Q: The target is bacterial small ribosomal subunit protein bS20: MANHKSALKRARQNVLRRERNRIVRTRMKNAVKQVRSAANENSKDAAVEHLNQAKSVIAKAAKKGVIHRNTAARKISRLAKLVNTVSL

The starting antibody Fv, numbered sequentially along each chain, is: VH: QVQLVQSGAEVKKPGASVKVSCKGSGYTFTSNIMHWVRQAPGQRLEWIGEINTDVNMTYYNQKFKGRVTLTVDISASTAYMELSSLRSEDTAVYYCARTDADDEDGQGMDVWGQGTLVTVSS VL: DVVMTQSPLSLPVTPGEPASISCRSSQSLLNSDGNTYLNWYLQKPGQSPQLLIYGVSNRASGVPDRFSGSGSGTDFTLKISRVEAEDVGVYYCMQSSPSPSTFGQGTKVEIK

Here is the predicted structure of the unmutated complex.
Amino acid sequence: MANHKSALKRARQNVLRRERNRIVRTRMKNAVKQVRSAANENSKDAAVEHLNQAKSVIAKAAKKGVIHRNTAARKISRLAKLVNTVSL
Amino acid sequence: QVQLVQSGAEVKKPGASVKVSCKGSGYTFTSNIMHWVRQAPGQRLEWIGEINTDVNMTYYNQKFKGRVTLTVDISASTAYMELSSLRSEDTAVYYCARTDADDEDGQGMDVWGQGTLVTVSS
Amino acid sequence: DVVMTQSPLSLPVTPGEPASISCRSSQSLLNSDGNTYLNWYLQKPGQSPQLLIYGVSNRASGVPDRFSGSGSGTDFTLKISRVEAEDVGVYYCMQSSPSPSTFGQGTKVEIK
Repeated sequence: MANHKSALKRARQNVLRRERNRIVRTRMKNAVKQVRSAANENSKDAAVEHLNQAKSVIAKAAKKGVIHRNTAARKISRLAKLVNTVSL
Repeated sequence: QVQLVQSGAEVKKPGASVKVSCKGSGYTFTSNIMHWVRQAPGQRLEWIGEINTDVNMTYYNQKFKGRVTLTVDISASTAYMELSSLRSEDTAVYYCARTDADDEDGQGMDVWGQGTLVTVSS
Repeated sequence: DVVMTQSPLSLPVTPGEPASISCRSSQSLLNSDGNTYLNWYLQKPGQSPQLLIYGVSNRASGVPDRFSGSGSGTDFTLKISRVEAEDVGVYYCMQSSPSPSTFGQGTKVEIK
């Protein structure tokens, strides 16, 4: 019946979307951890390199609608400030 | 005090381009999102796009994609909106507005420029 | 694009009277992060817009507590508990997720 088939299609699409979002969130978490780890080890060059990678991952997550654009801006700004506190 | 000051009114012919500037003061320019919004006479507000100044990442309303370019000059604390291939229906007041990225909850567009009237006529 | 529909479009009020403005979205505004990015702006005559409410119910800095926002999903309301003369202007609801951000038609509040 048409309503049953449409409901099954919507259910499958919801599962795929949730899985994609989970993968994107995990990439963000890992990118943020890399920045924070390098900052905690006082490795300025590594922290800057990881920051550039995290900026890209976070901004792309916002493009995909996984996080709001304002949240992405806040995360990037806070990580940049953290890296700026690292001494050489 | 946080302030956005825009460039002055423009009169253009169809097919021309316009570049509106928006200079920020009283806040950290690079920790923000700059939005551009327009309002045609008697019409609702219309979001054009935004630029994240930390990463030069732009988001455009698809209606304007291909005709609009958002840029920033961090050293001048200035954002720019360039709109090309102007039509008479692009006659509007163009606003810049910012969202403070350092605000814990994000406060929407909490500071607005004074607006720039762009008139497109033959 | 998400269509934002306001009602009423014109709202004459007597000073001291409450006012209520409805905003309906063409789809749920509940983001996957659990937040709802629904804002309200006031454009007073001859002025730039100003932020009143963000995230459905949070008053922006300096906004009097006679303004309150509520709602969820697709249905949102701005209330003014007692309208003052300075509250005249056009009120817009706006959503900022999903992209593109979109505004309602506006509700003109005027004294009468």

A: All structures and outcomes here come from prediction, not from measurement.

Q: What does heavy-chain Met57Glu + Tyr59Ile do?

A: Met57 rests on target Ala59, and Tyr59 on target Ala62, Lys63 and Arg69. The pair is predicted to weaken binding greatly. No reliable pose emerges; lost packing is a plausible cause, though neither substitution can be singled out.

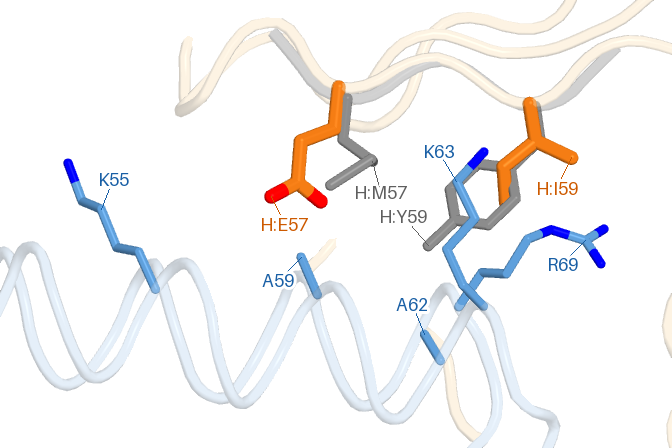
Heavy-chain Met57Glu + Tyr59Ile overlaid on the earlier pose, with old side chains gray, new ones orange, and target Ala59, Ala62, Lys63 and Arg69 blue. Only one of the repeated predictions is pictured each time, with dashes for its possible hydrogen bonds; only those that persist from model to model count as bonds in the text.

Q: What about light-chain Tyr37Ala?

A: Tyr37 lies against target His68. Alanine is predicted to be strongly deleterious relative to the start. Its placement is uncertain, but a methyl group probably cannot replace the ring's contact with histidine.

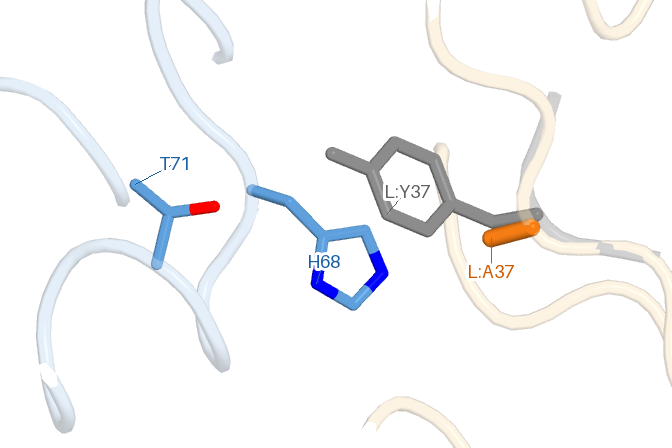
Light-chain Tyr37Ala overlaid on the earlier pose, near target His68 and Thr71.

Q: And light-chain Ser96Glu + Ser101Glu?

A: Ser96 hydrogen-bonds to target His68 and Arg69, and Ser101 to that same arginine. This variant is predicted to weaken binding. The geometry is unresolved, but glutamates may be too bulky here despite their complementary charge.

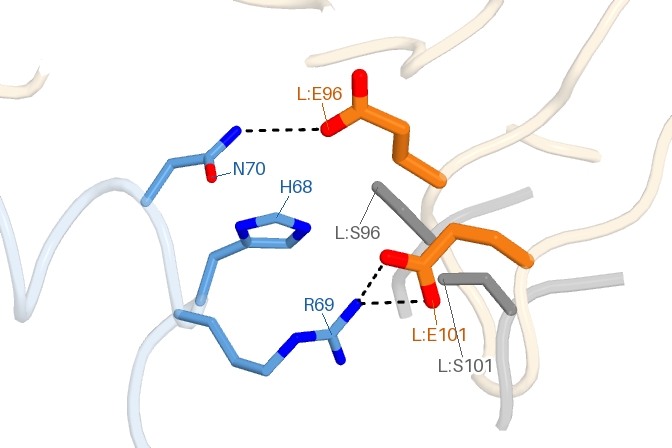
Light-chain Ser96Glu + Ser101Glu beside target His68, Arg69 and Asn70.

Q: How does heavy-chain Glu50Tyr + Tyr59Trp fare?

A: Glu50 forms a salt bridge with target Arg69, which Tyr59 also touches. Together the substitutions are predicted to weaken binding sharply, so the start remains the best design so far. Without a dependable pose, lost charge pairing and crowding are only possibilities.

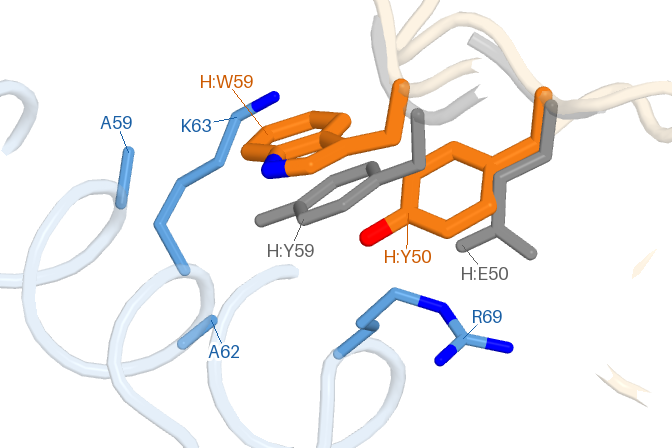
Heavy-chain Glu50Tyr + Tyr59Trp overlaid on the earlier pose, near target Lys63 and Arg69.

Q: What happens with heavy-chain Asp105Asn?

A: Asp105, in CDR-H3, has no consistent target contact. The substitution is predicted to strengthen binding and is carried forward. Asn105 makes no steady contact either, although heavy-chain Tyr59 gains a hydrogen bond to the backbone of target Ala59. The effect seems indirect, and the contacts do not clearly explain it.

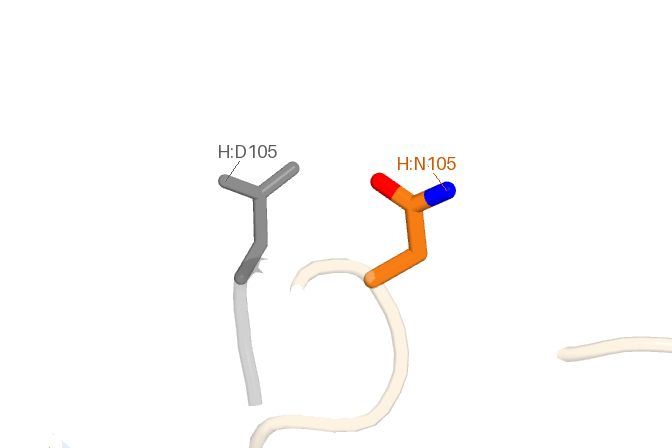
Heavy-chain Asp105Asn, with no target residue close enough to show.

Q: What does adding heavy-chain Ser31Gly + Asp54Glu do?

A: Ser31 hydrogen-bonds to target Ser77, and Asp54 touches target Ile76. The pair is predicted to be beneficial and is kept. Gly31 only grazes Ser77, and the recently gained heavy-chain Tyr59 hydrogen bond disappears, but Glu54 retains Ile76 while adding packing and a salt bridge with target Lys55. The longer acid's reach may be responsible, though neither substitution is tested alone.

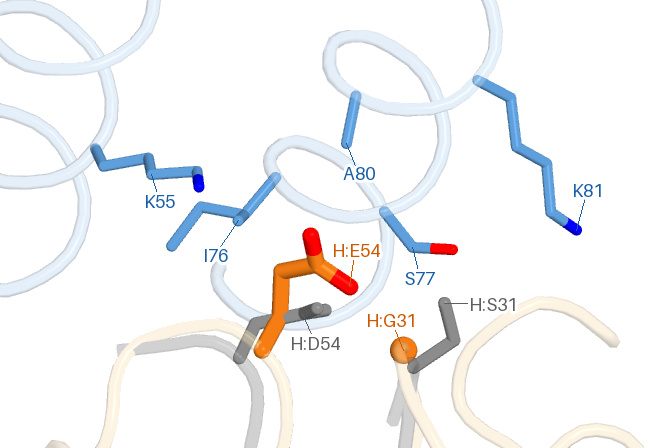
Heavy-chain Ser31Gly + Asp54Glu with target Lys55, Ile76 and Ser77.

Q: And heavy-chain Tyr59Arg?

A: Tyr59 sits against target Ala62, Lys63 and Arg69. Arginine is predicted to be highly deleterious compared with the best design so far. No trustworthy pose results; presumably a positive charge suits this basic patch less than tyrosine does.

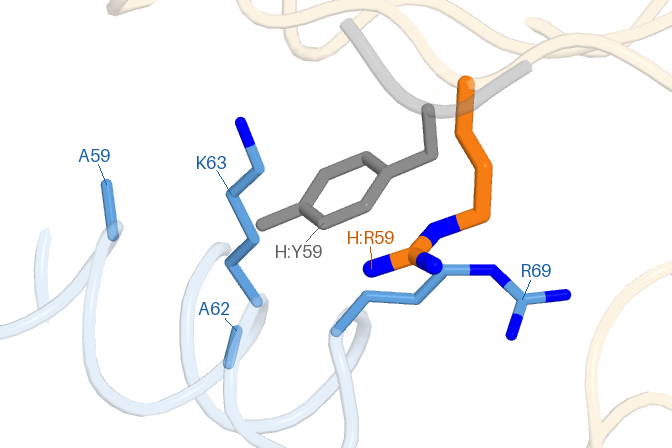
Heavy-chain Tyr59Arg near target Ala62, Lys63 and Arg69.

Q: What comes of light-chain Ser99Thr?

A: Ser99, in CDR-L3, only brushes target Arg69. Threonine is predicted to strengthen binding and joins the best design so far. It packs against Arg69, which gains a hydrogen bond to the light-chain Ser97 backbone. Heavy-chain Asp102 also gains packing with target Lys81, while heavy-chain Tyr59 loses target Ala62. The added methyl group may help seat the arginine.

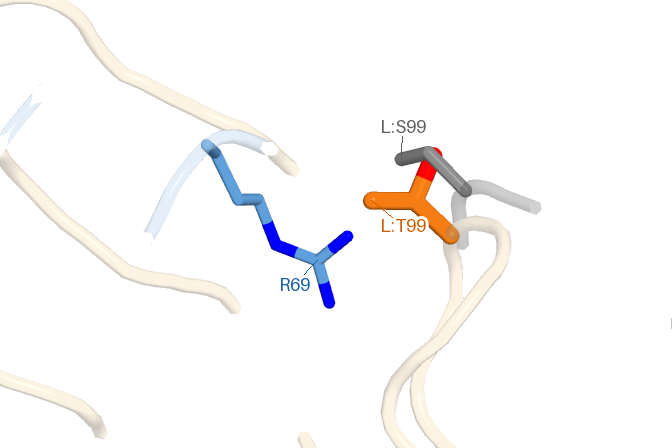
Light-chain Ser99Thr beside target Arg69.

Q: How about light-chain Tyr37Phe?

A: This removes the hydroxyl from the ring touching target His68, and is predicted to weaken binding greatly. Phe37 still meets His68, but light-chain Thr99 trades packing against target Arg69 for a hydrogen bond, and light-chain Ser97 loses its bond to that arginine. Other contacts appear elsewhere, so the hydroxyl seems important for reasons the contacts leave unclear.

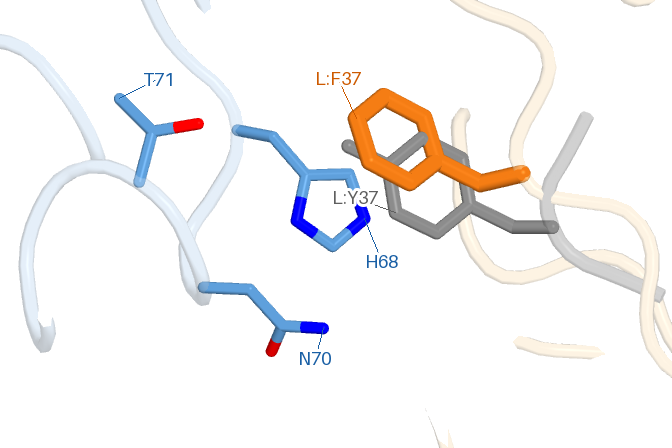
Light-chain Tyr37Phe with target His68, Asn70 and Thr71.

Q: What about heavy-chain Glu50Gln + light-chain Tyr37Gln?

A: Glu50 pairs with the charge of target Arg69, and Tyr37 contacts target His68. The variant is predicted to be strongly deleterious. Both glutamines keep those partners, but the salt bridge becomes a hydrogen bond, and light-chain Ser97 and Thr99 change contacts as with Tyr37Phe. The lost charge may matter, though replacing the tyrosine could suffice.

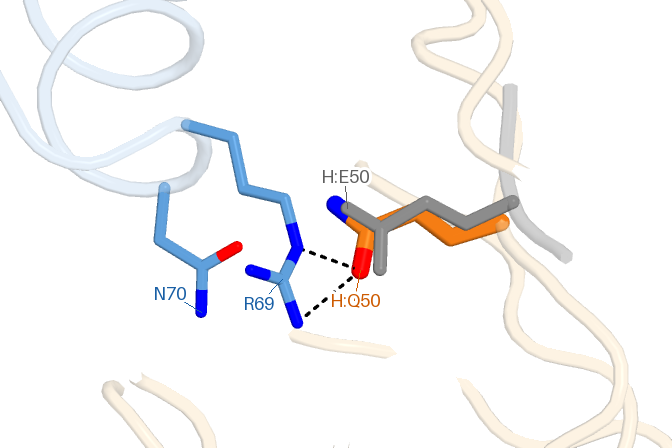
Heavy-chain Glu50Gln near target Arg69 and Asn70.

Q: And heavy-chain Ala101Ser + Asp102Ser?

A: Ala101 touches target Ala73, while Asp102 now forms salt bridges with target Arg78 and Lys81. The pair is predicted to be neutral and is not kept. Ser101 preserves the packing, whereas Ser102 only skims both basic residues, suggesting those bridges add little overall.

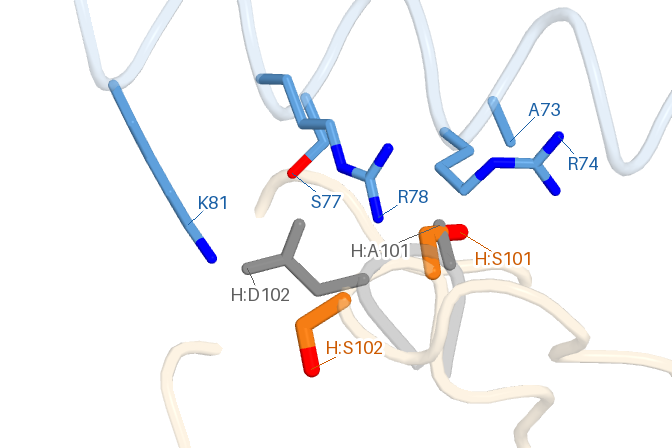
Heavy-chain Ala101Ser + Asp102Ser with target Ala73, Arg78 and Lys81.

Q: What follows from heavy-chain Ile33Met + light-chain Tyr37Thr?

A: Ile33 rests on target Asn70 and Ala73, and Tyr37 on target His68. This combination is predicted to weaken binding severely. Met33 keeps only Ala73, Thr37 hardly reaches His68, and light-chain Ser97 loses its bond to target Arg69. Losing the tyrosine probably contributes; methionine's share is unknown.

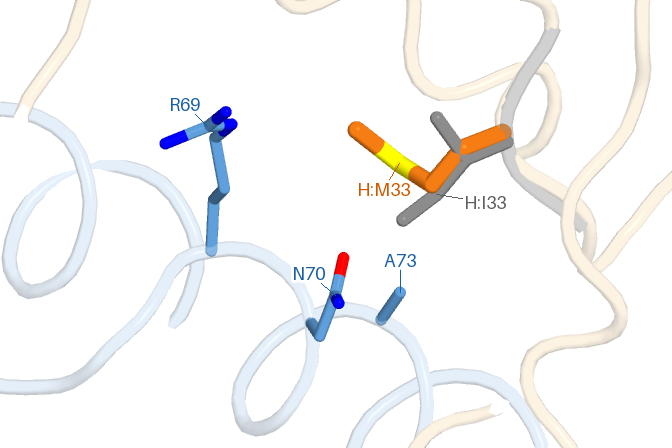
Heavy-chain Ile33Met near target Arg69, Asn70 and Ala73.

Q: What does heavy-chain Ala101Ser do alone?

A: Ala101 contacts target Ala73. Serine is predicted to be neutral, leaving the best design so far unchanged. It makes the same contact, probably because it is nearly as small.

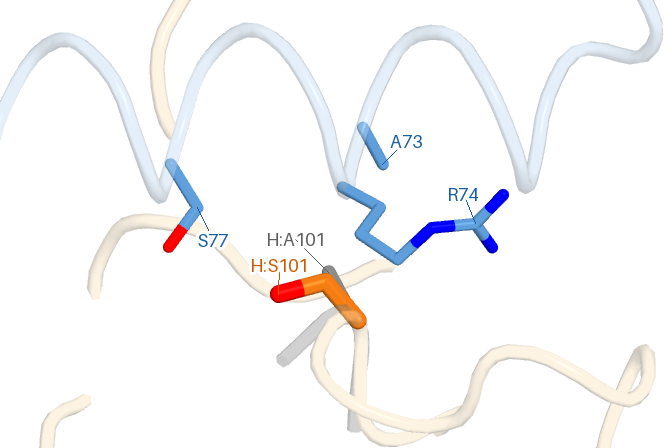
Heavy-chain Ala101Ser beside target Ala73, Arg74 and Ser77.

Q: How does heavy-chain Ala101Leu + light-chain Ser101Asp fare?

A: The alanine meets target Ala73, and the serine hydrogen-bonds to target Arg69. The variant is predicted to be deleterious. Leucine adds contact with target Arg74 and aspartate forms a salt bridge with Arg69, but heavy-chain Glu54 loses target Lys55 and Ile76. Extra bulk may shift the binder, although either substitution could be responsible.

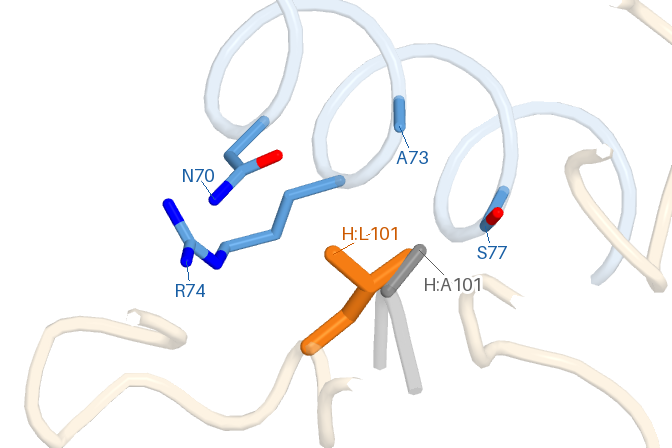
Heavy-chain Ala101Leu with target Asn70, Ala73 and Arg74.

Q: And heavy-chain Asp102Ser by itself?

A: Asp102 pairs with target Arg78 and Lys81. The substitution is predicted to be neutral and is not carried forward. Serine only grazes target Ser77 and Lys81. Perhaps the salt bridges barely repay the cost of removing water from their charges.

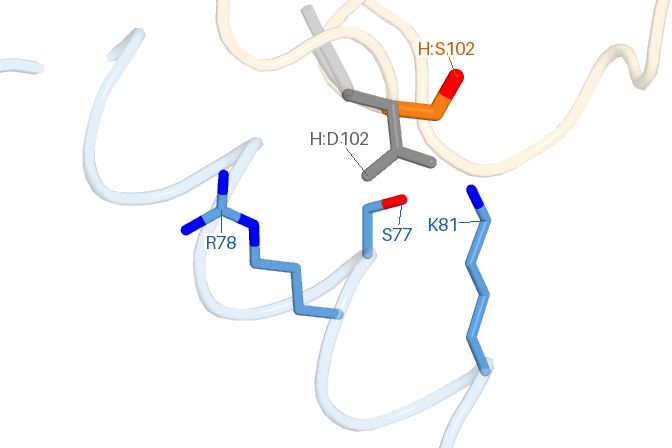
Heavy-chain Asp102Ser near target Ser77, Arg78 and Lys81.

Q: What about heavy-chain Ala101Tyr?

A: Replacing the methyl group against target Ala73 with this larger side chain is predicted to weaken binding. Tyrosine touches target Asn70, Ala73, Arg74 and Ser77 and adds hydrogen bonds, yet heavy-chain Glu54 again loses target Lys55 and Ile76. As with leucine, local gains appear to displace useful contacts elsewhere.

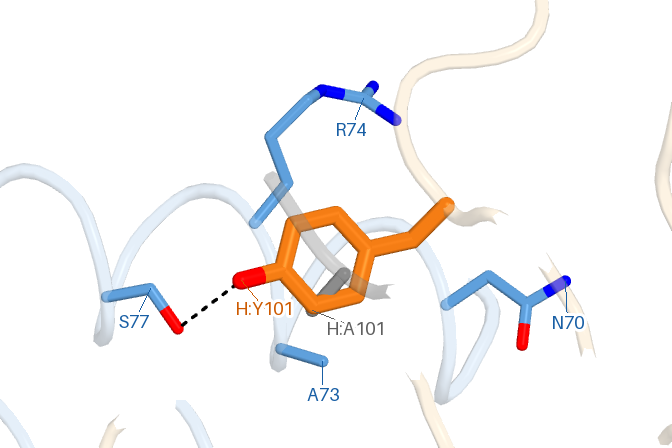
Heavy-chain Ala101Tyr among target Asn70, Ala73, Arg74 and Ser77.

Q: What happens with heavy-chain Val55Trp + Ala101Gly?

A: Val55 lies against target Lys55 and Ile76, and Ala101 against target Ala73. The pair is predicted to be highly deleterious. Tryptophan exchanges Ile76 for target Ser56, glycine trades Ala73 for a backbone hydrogen bond with target Arg74, and heavy-chain Asp102 loses packing with target Lys81. Lost hydrophobic contact at either substituted position could explain it.

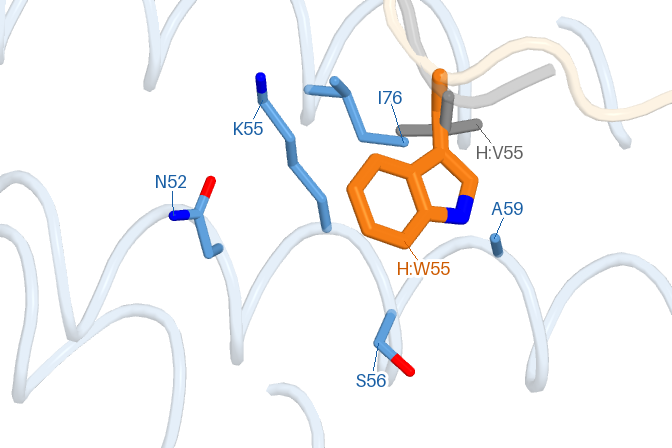
Heavy-chain Val55Trp near target Lys55, Ser56 and Ile76.

Q: Which design is best overall?

A: It carries heavy-chain Ser31Gly + Asp54Glu + Asp105Asn and light-chain Ser99Thr, a combination predicted to strengthen binding greatly over the start, with a confidently modelled interface. Its sequence is: VH: QVQLVQSGAEVKKPGASVKVSCKGSGYTFTGNIMHWVRQAPGQRLEWIGEINTEVNMTYYNQKFKGRVTLTVDISASTAYMELSSLRSEDTAVYYCARTDADDENGQGMDVWGQGTLVTVSS VL: DVVMTQSPLSLPVTPGEPASISCRSSQSLLNSDGNTYLNWYLQKPGQSPQLLIYGVSNRASGVPDRFSGSGSGTDFTLKISRVEAEDVGVYYCMQSSPTPSTFGQGTKVEIK

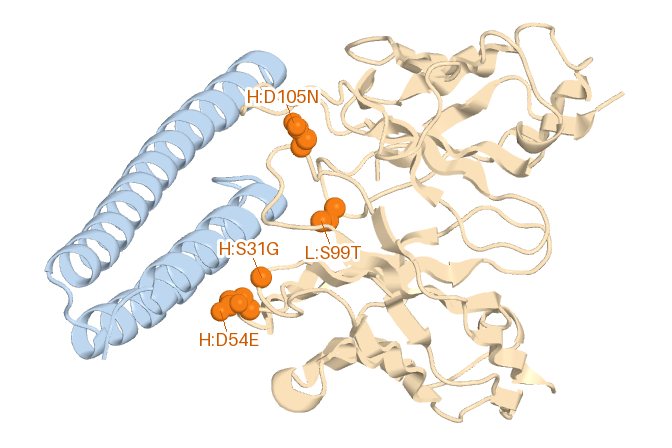
The final complex, with the target pale blue, the binder pale orange and substituted side chains as orange spheres.

Q: What does this target want from a binder?

A: The predictions favor a close fit around target His68 and Arg69. On the light chain, that means Tyr37, which even phenylalanine cannot replace, with Thr99 and small serines at 96, 97 and 101. Heavy-chain Tyr59 and probably the acidic Glu50 complete the arginine's surroundings.

Along the target's helices, they favor modest hydrophobic side chains at heavy-chain 33, 55 and 57, and heavy-chain Glu54 reaching target Lys55, though this evidence comes from paired substitutions. Heavy-chain 101 suits alanine or serine, 102 can do without its charge, and 105 prefers asparagine to aspartate.

They argue against replacing light-chain Tyr37, putting arginine at heavy-chain 59 or adding bulk at heavy-chain 101. Although the target is basic, extra acidic residues do not automatically improve predicted binding.